The target is glycine/sarcosine/betaine reductase selenoprotein B (GRDB) from Pseudomonadota.

Target sequence: MADTAQFAPDFDAPIEYMRRTREYYLALGYDNPYRWAHYVDAPFQPLKKPLTDSTLVLISTAAPYQPDKGDQGPGAAYNAGAKFYTVYSGDTAVDHDTRISHIGYDRKHTTAKDSNTWFPLPLMREFAAAGRFKLAKRFHGAPTNRSQRVTLETDAPEILARCRQDQVDAALLVPT

Starting minibinder sequence: SNVIIELLRNLRRLSSDEIPFLAVSFQRDDGRYRLFFRPSEDGRIEERSVESSEENQARDVLEELFDEV

Predicted starting complex, target first:
């Protein structure tokens, strides 16, 4: 039976992060605890060939830097004016100026000085150059702060379609 | 915080037949470890901490992930 994105204690107990996030928002005075999408299952799909022969794509929730939207530095306070709402893609062979766009990013325990912690494209290029896997030609950006319905019905299908176009074998998902 | 689980489950649910997903969170639970998520055969998302230096957190986590797949 599929979850309706309600708080589900049976699914939260093994993940202390979710419990602490709920308690944090309640301590801030929100009337409703934050609710995650709680699907009963997460389908398993094994890697179909050795990683060294696989084309791997990066999917990140980082946003492109928007120069007219104020401070977006990695250590800056959350900037709601710089939210980004569109699935996007970029060339993996070049550097990209990406920023953290999520209010819930843990700025106290993660300095965010190393962009590889939210957008590890430079590291993925290093691993691919060392022969660990082949790097897909594009990475994809998955927007945050959207409804679960829009994510399910619009953004995820669009990302999947782009992955199919690029003939990737596996995806590394790095949410922020 | 919500993005890690919500995005993972939504994307994996829609794409599970064709493209395996590996997922990594670099946010530490207590400021010392990176959470690491990967699929398991029973459909649950496996969560674990990976030892890392503050200097090389992302590298250490990705190295362990890629060694395991």
């Amino acid at each position: 039976m599929a979850d309706t994105a309600q708080f589900a204690p049976d699914f939260d107990a093994p993940i202390e992060y979710m419990r602490r996030t709920r308690e944090y928002y309640l301590a801030l005075g929100y009337d409703n605890p934050y609710r995650w999408a709680h699907y009963v299952d997460a389908p398993f799909q094994p890697l179909k060939k050795p990683l060294t022969d696989s084309t791997l794509v990066l999917i990140s929730t980082a946003a492109p830097y928007q120069p007219d939207k104020g401070d977006q530095g990695p250590g800056a306070a959350y900037n709601a004016g710089a939210k980004f709402y569109t699935v996007y893609s970029g060339d993996t062979a070049v550097d990209h100026d990406t920023r953290i766009s999520h209010i819930g990013y843990d700025r106290k325990h993660t300095t965010a000085k190393d962009s590889n912690t939210w957008f590890p494209l430079p590291l993925m290029r290093e691993f691919a150059a060392a022969g660990r896997f082949k790097l897909a030609k594009r990475f994809h950006g998955a927007p945050t702060n959207r409804s679960q319905r829009v994510t399910l019905e619009t953004d995820a299908p669009e990302i999947l379609a782009r992955c199919r176009q690029d003939q990737v074998d596996a995806a590394l998902l790095v949410p922020t | 915080s919500n993005v890690i689980i919500e995005l993972l489950r939504n994307l994996r649910r829609l794409s599970s037949d064709e493209i395996p997903f590996l997922a990594v969170s670099f946010q530490r639970d207590d400021g010392r470890y990176r959470l690491f998520f990967r699929p398991s055969e029973d459909g649950r998302i496996e969560e674990r901490s990976v030892e890392s230096s503050e200097e090389n957190q992302a590298r250490d986590v990705l190295e362990e992930l890629f060694d395991e797949v």

All structures and all changes in binding described here are computed predictions, and none has been checked by experiment.

Q: Binder V24, in the first strand, forms a backbone hydrogen bond with target L173, and binder D29, in a loop, forms a salt bridge with target R20. What do V24A and D29S do together?

A: The variant ranks about the same, so the starting design remains the running best. A24 keeps the backbone bond, while S29 only grazes target R20 and D106. Neither the valine side chain nor the salt bridge appears essential.

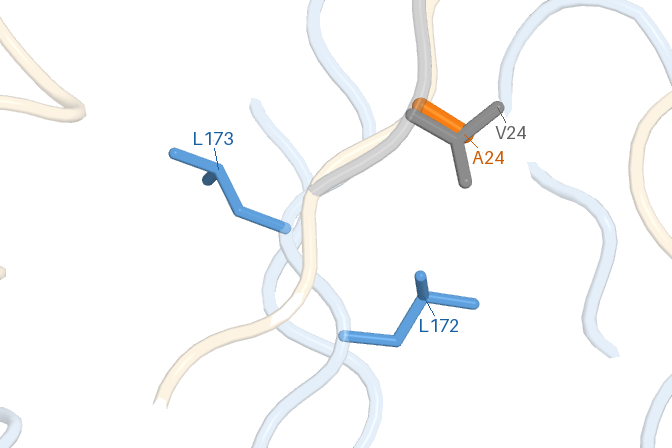
V24A beside target L172 and L173, with the old side chain in gray, the new one in orange and target residues in blue. Each close-up shows one of several predicted models, with close polar atoms joined by dashes; the text counts only contacts that most of the models share.

Q: Binder R12, in the first helix, hydrogen-bonds to the backbone of target P43. What happens when R12N is combined with V24A, the strand mutation opposite target L173?

A: This variant is predicted to bind far better and becomes the running best, carrying both mutations forward. N12 hydrogen-bonds to target Q45 through both backbone and side chain, and binder I4 gains contact with target Y17 and L173. Since V24A made little difference alongside D29S, R12N is the likelier cause, though it is not tested alone. A short, neutral amide may fit this target loop better than a long, charged arginine.

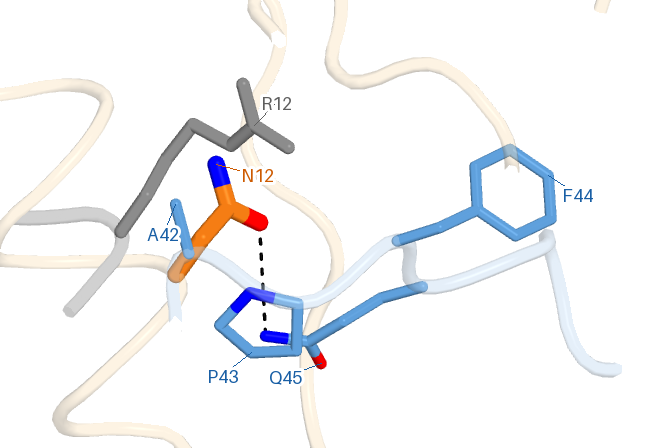
R12N with target A42, P43, F44 and Q45.

Q: Binder L11, also in the first helix, rests against target A156, I159 and L160. How does L11P fare?

A: It ranks far lower than the running best and is dropped. P11 leaves that hydrophobic patch and merely brushes target P43. Proline lacks the backbone NH needed within a helix, so it probably distorts the helix as well as removing leucine's packing.

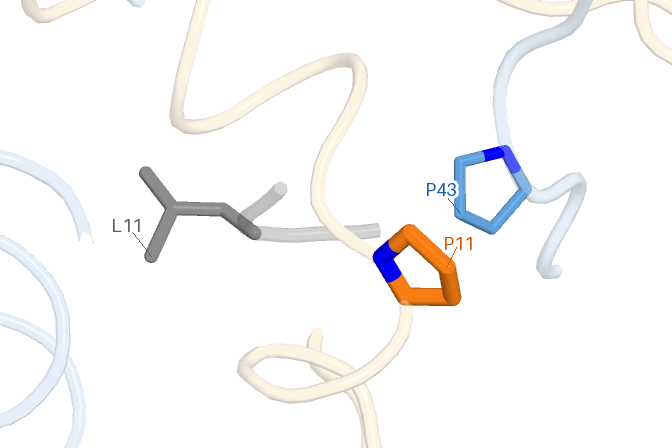
L11P near target P43, with the old binder laid onto the new pose.

Q: Binder P20, just before the first strand, touches target Q45, L47 and A170 and pairs its backbone with target A171. What does P20Y do?

A: Predicted binding hardly changes, and proline stays. Y20 lies against target P46, L47 and A170, keeps the backbone pairing and extends it to target D169. Contacts between the binder's N-terminus and target Y17 disappear, which may offset the gain.

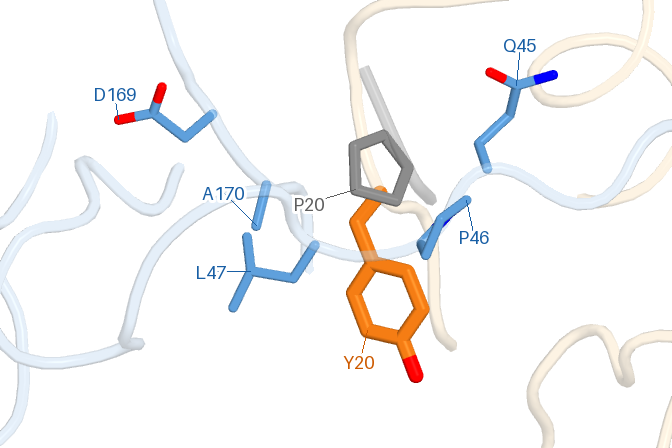
P20Y with target Q45, P46, L47, D169 and A170.

Q: Binder F21, in the first strand, sits among target I59, L160, C163, A171 and L173. Binder E63, in the second helix, touches target F127 and forms a salt bridge with target R132. What follows from F21W with E63P?

A: The pair is predicted to bind far worse and is not kept. W21 loses target L160 and C163, and P63 loses the salt bridge. Tryptophan may be too large for the pocket and proline may disturb the helix, but their effects cannot be separated.

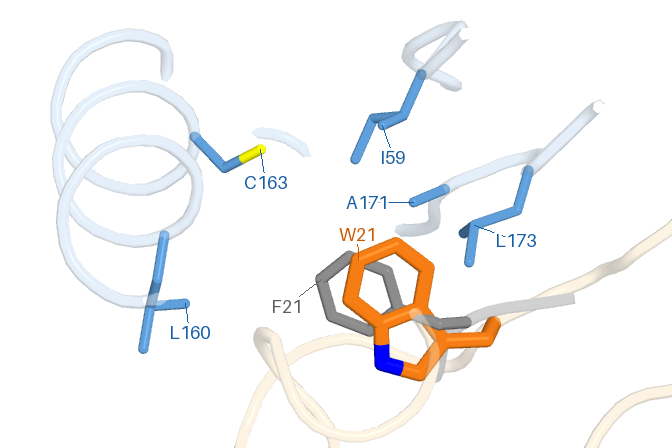
F21W among target I59, L160, C163, A171 and L173.

Q: Binder I19, in the loop after the first helix, contacts target C163, V168 and A170 and makes a backbone hydrogen bond to target Q45. What if I19W joins L11M, which replaces the leucine on target A156, I159 and L160?

A: The variant ranks far lower, leaving the running best unchanged. M11 trades target A156 for I59, while W19 spreads onto target L160, D169 and A171 but loses the bond to Q45. Touching more residues need not mean fitting better, and either mutation could be responsible.

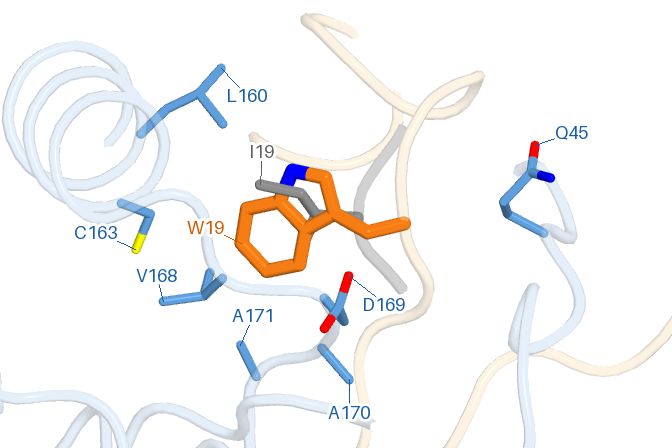
I19W with target Q45, L160, C163 and V168 through A171.

Q: Binder D17, in the same loop, uses its backbone to hydrogen-bond with target Q45 and K48. What is the effect of D17S?

A: It ranks level with the running best and is not adopted. S17 makes the same bonds, probably because they depend little on the side chain.

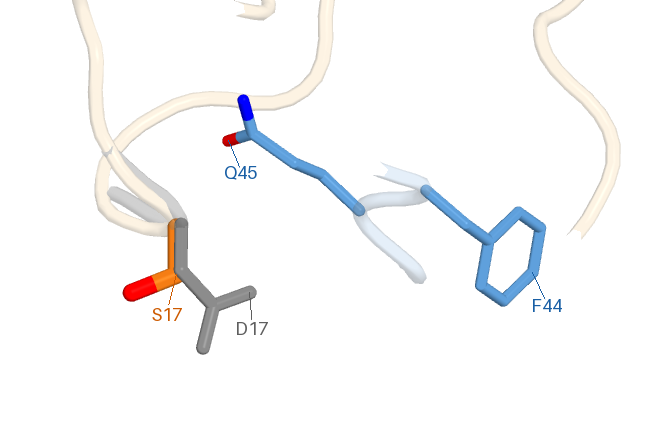
D17S beside target F44 and Q45.

Q: Binder E41, in a later loop, leans on target F44. How does E41F compare?

A: Predicted binding is much the same, so glutamate remains. F41 still touches target F44, and an aromatic partner seems to offer no advantage there.

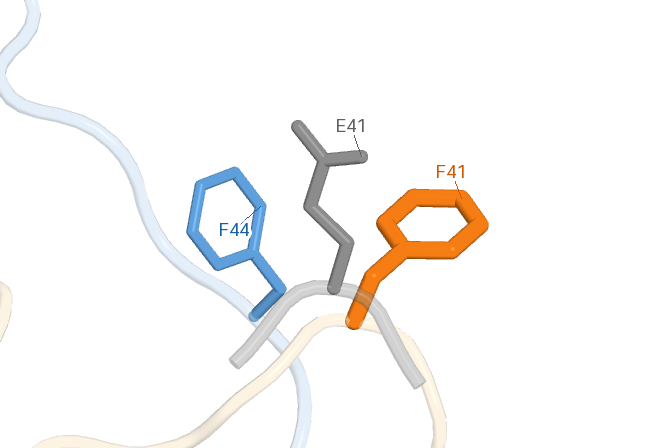
E41F beside target F44.

Q: Binder N12 hydrogen-bonds to target Q45 from the first helix. What does N12L do?

A: The variant is predicted to bind worse and is set aside. L12 rests on target A42 and makes neither bond to Q45. Leucine is close to asparagine in size, which suggests that polarity matters here.

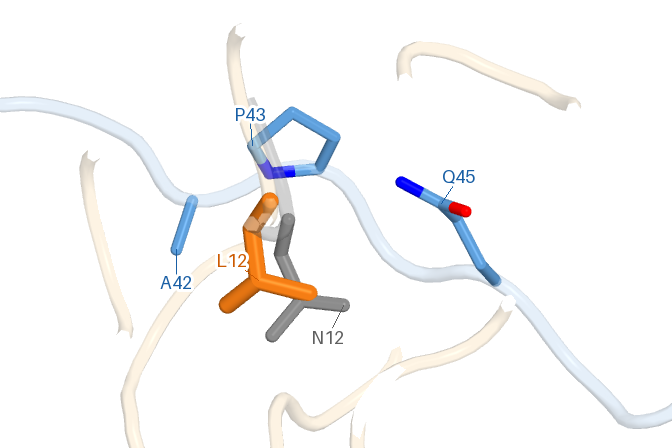
N12L with target A42, P43 and Q45.

Q: Binder I19 nestles against target C163, V168 and A170, while binder E63 meets target F127 and R132. What comes of I19Q with E63Y?

A: Together they rank far lower, and neither is kept. The binder shifts on the target, with Q19 leaving its hydrophobic patch to hydrogen-bond with target R164. Y63 retains target F127 but cannot form the salt bridge to R132. Either loss could explain the drop.

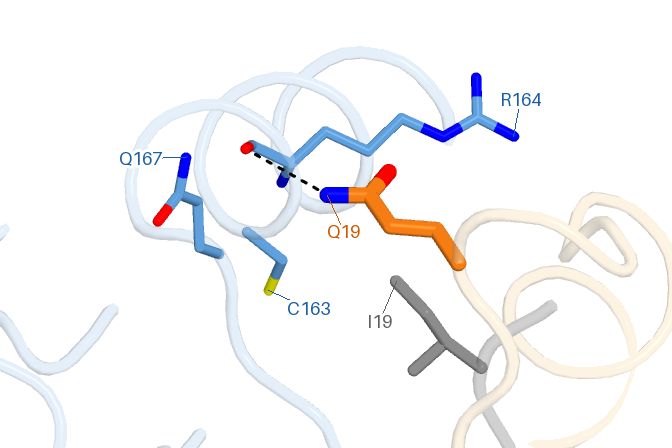
I19Q near target C163, R164 and Q167, with the old binder laid onto the new pose.

Q: Binder S1, at the N-terminus, touches target P175 and makes backbone hydrogen bonds to target Y17 and H102. How does S1H fare?

A: It ranks lower, so serine stays. H1 loses both bonds and has only a glancing contact with target P175. The larger ring may keep the end of the chain from settling into place.

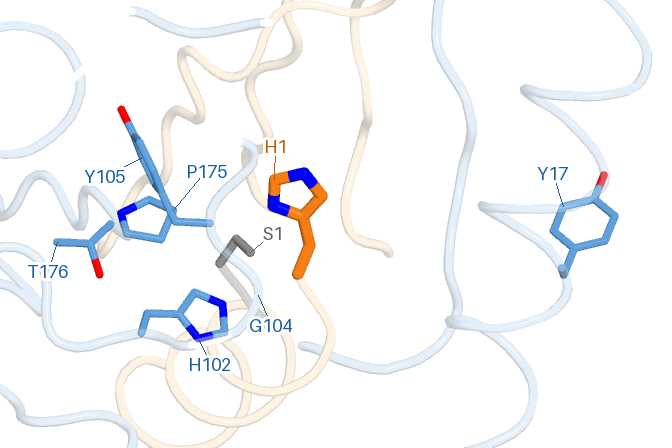
S1H with target Y17, H102, G104, Y105, P175 and T176.

Q: Binder S25, at the end of the first strand, lies against target P175. What happens with S25D?

A: This variant is predicted to bind better and becomes the running best, adding S25D to R12N and V24A. D25 keeps target P175 and now both touches and hydrogen-bonds to target Y17. In the following binder loop, Q27 bonds to the backbone of target D106, and the backbones of R28 and D29 bond to target H109. The carboxylate is a good acceptor for a tyrosine hydroxyl and may help position that loop.

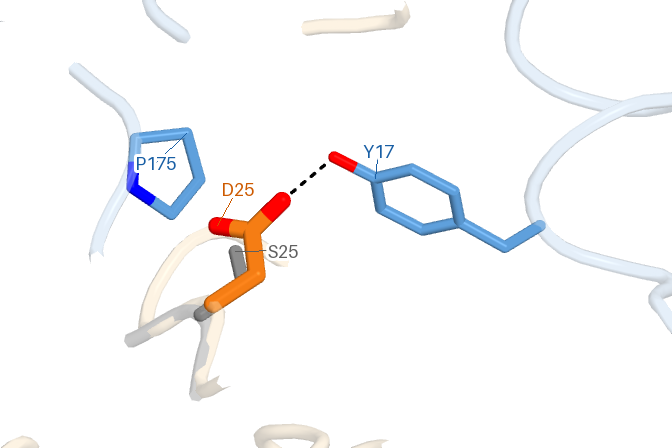
S25D with target Y17 and P175.

Q: In the first strand, binder L22 pairs its backbone with target A171 and L173, and binder A23 touches target L173. What do L22W and A23F do?

A: The variant ranks lower than the new running best and is dropped. The pairing survives, W22 reaches target L47, L56 and A170, and F23 reaches target P175. However, binder R28 and D29 lose their bonds to target H109, so the added bulk at one or both positions may displace the loop.

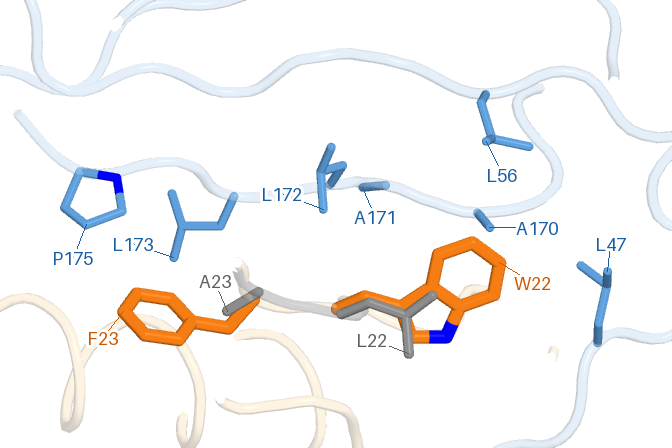
L22W and A23F with target L47, L56, A170 through L173, and P175.

Q: What about L22I with A23G, at the same binder positions along target A171 and L173?

A: This pair is also predicted to bind worse and is not kept. I22 preserves the backbone pairing, but G23 scarcely reaches target L172 and L173. Glycine removes a packing methyl group and tends to loosen strands, a plausible cause, although isoleucine may contribute.

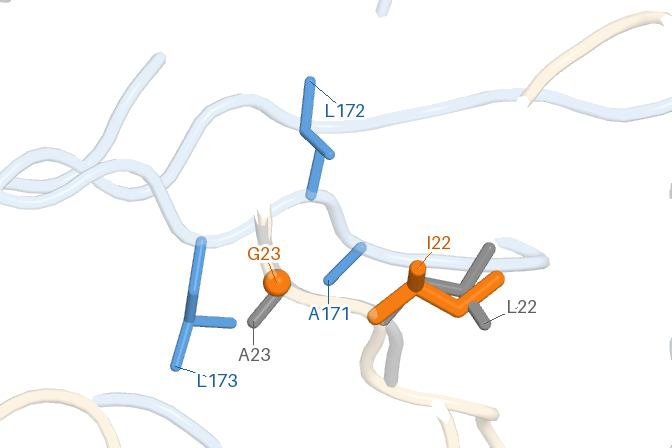
L22I and A23G beside target A171, L172 and L173.

Q: Binder E18, in the loop after the first helix, forms a salt bridge with target R164 and a backbone hydrogen bond to target Q45. What does E18L do?

A: It ranks far lower, and glutamate is retained. L18 keeps the backbone bond but loses target R164, while binder S15 and I19 lose their bonds to target Q45. The charge pair probably helps anchor this whole loop.

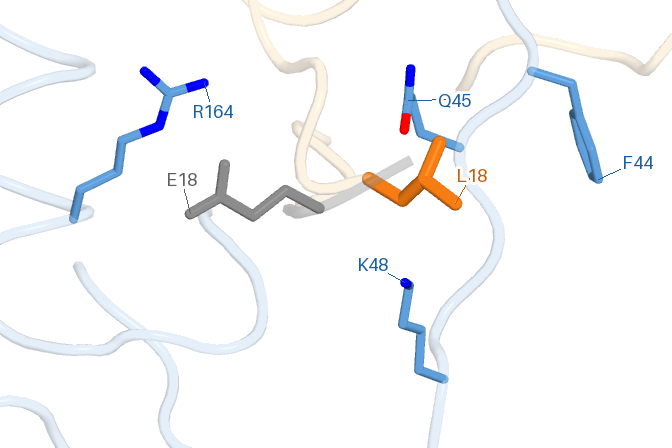
E18L with target F44, Q45, K48 and R164.

Q: In the running best, binder N12 now makes only faint contact with target P43 and Q45. How does N12E fare?

A: The variant is predicted to bind far worse and is discarded. E12 just skims target P43, and binder S15 and E18 lose their bonds to target Q45. The direct contacts at position 12 do not explain so large a drop; a longer, charged side chain may unsettle the neighboring loop.

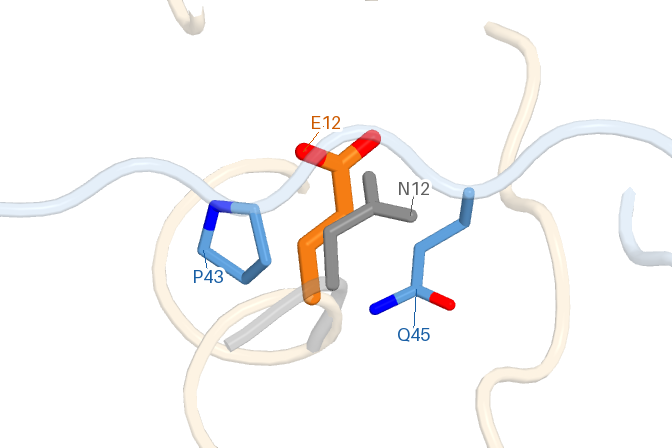
N12E near target P43 and Q45.

Q: In the first helix, binder E6 touches target A37 and Q148 and bonds to the A37 backbone, while binder L11 sits on target A156, I159 and L160. What results from E6N with L11F?

A: The pair ranks far lower and is not carried forward. N6 keeps target A37 and exchanges Q148 for Y34 and W36. F11 trades target L160 for L173, and binder L7 loses target T151 and A156. The larger ring may alter how the helix sits, but E6N could share the blame.

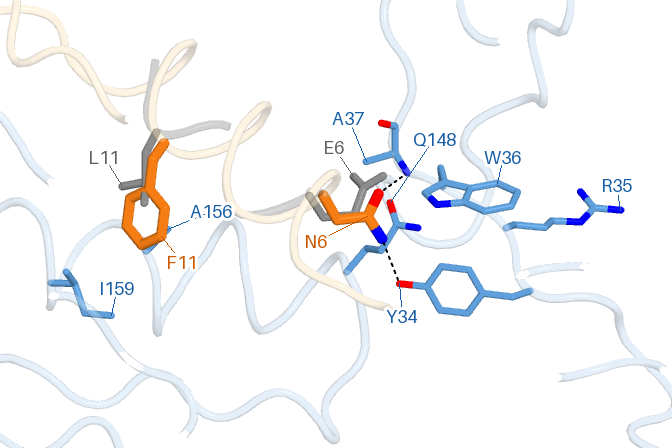
E6N and L11F with target Y34 through A37, Q148, A156 and I159.

Q: Binder I5, early in the first helix, lies against target Y17 and M18. What is the effect of I5R?

A: It is predicted to bind worse, so isoleucine stays. R5 finds no lasting partner on the target, and binder V3 and L8 lose target T144 and L173, respectively. A flexible, charged side chain probably suits this largely nonpolar spot poorly.

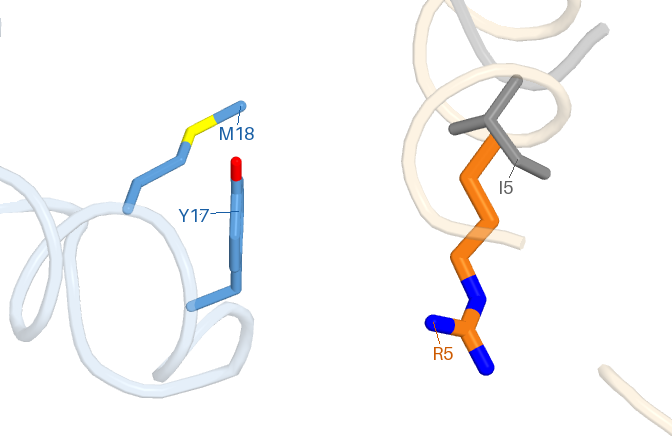
I5R beside target Y17 and M18.

The best design overall carries R12N, V24A and S25D. It is predicted to bind far better than the starting design, and its interface is modelled with confidence.

Final sequence: SNVIIELLRNLNRLSSDEIPFLAADFQRDDGRYRLFFRPSEDGRIEERSVESSEENQARDVLEELFDEV

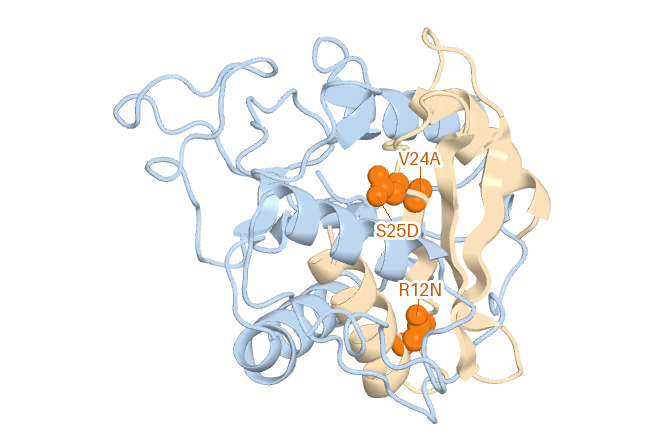
The final complex, with the target in pale blue, the binder in pale orange and the side chains changed by R12N, V24A and S25D as orange spheres.

The predictions favor a binder that pairs a strand with target A171 to L173 and lays a helix across target A156, I159 and L160. Close-fitting hydrophobic side chains appear to carry this interface: binder I5, L11, I19 and F21, with L22 and a small A23 along the strand. In the second helix, binder L62 and F66 cover the patch around target F127, though neither is tested by mutation.

Among the binder's polar positions, the predictions favor a small serine at 1, a neutral asparagine at 12, a glutamate at 18 facing target R164 and an aspartate at 25 facing target Y17. Binder E63 pairs with target R132, but its contribution is never isolated. Binder positions 17, 20, 24, 29 and 41 tolerate the substitutions tried.

The predictions argue against proline in the binder's helices, arginine at 5, leucine or long charged side chains at 12, and loss of the acid at 18. On the less certain evidence of paired mutations, they also disfavor larger aromatic rings at 11, 19 and 21 to 23, a polar residue at 19 and glycine at 23.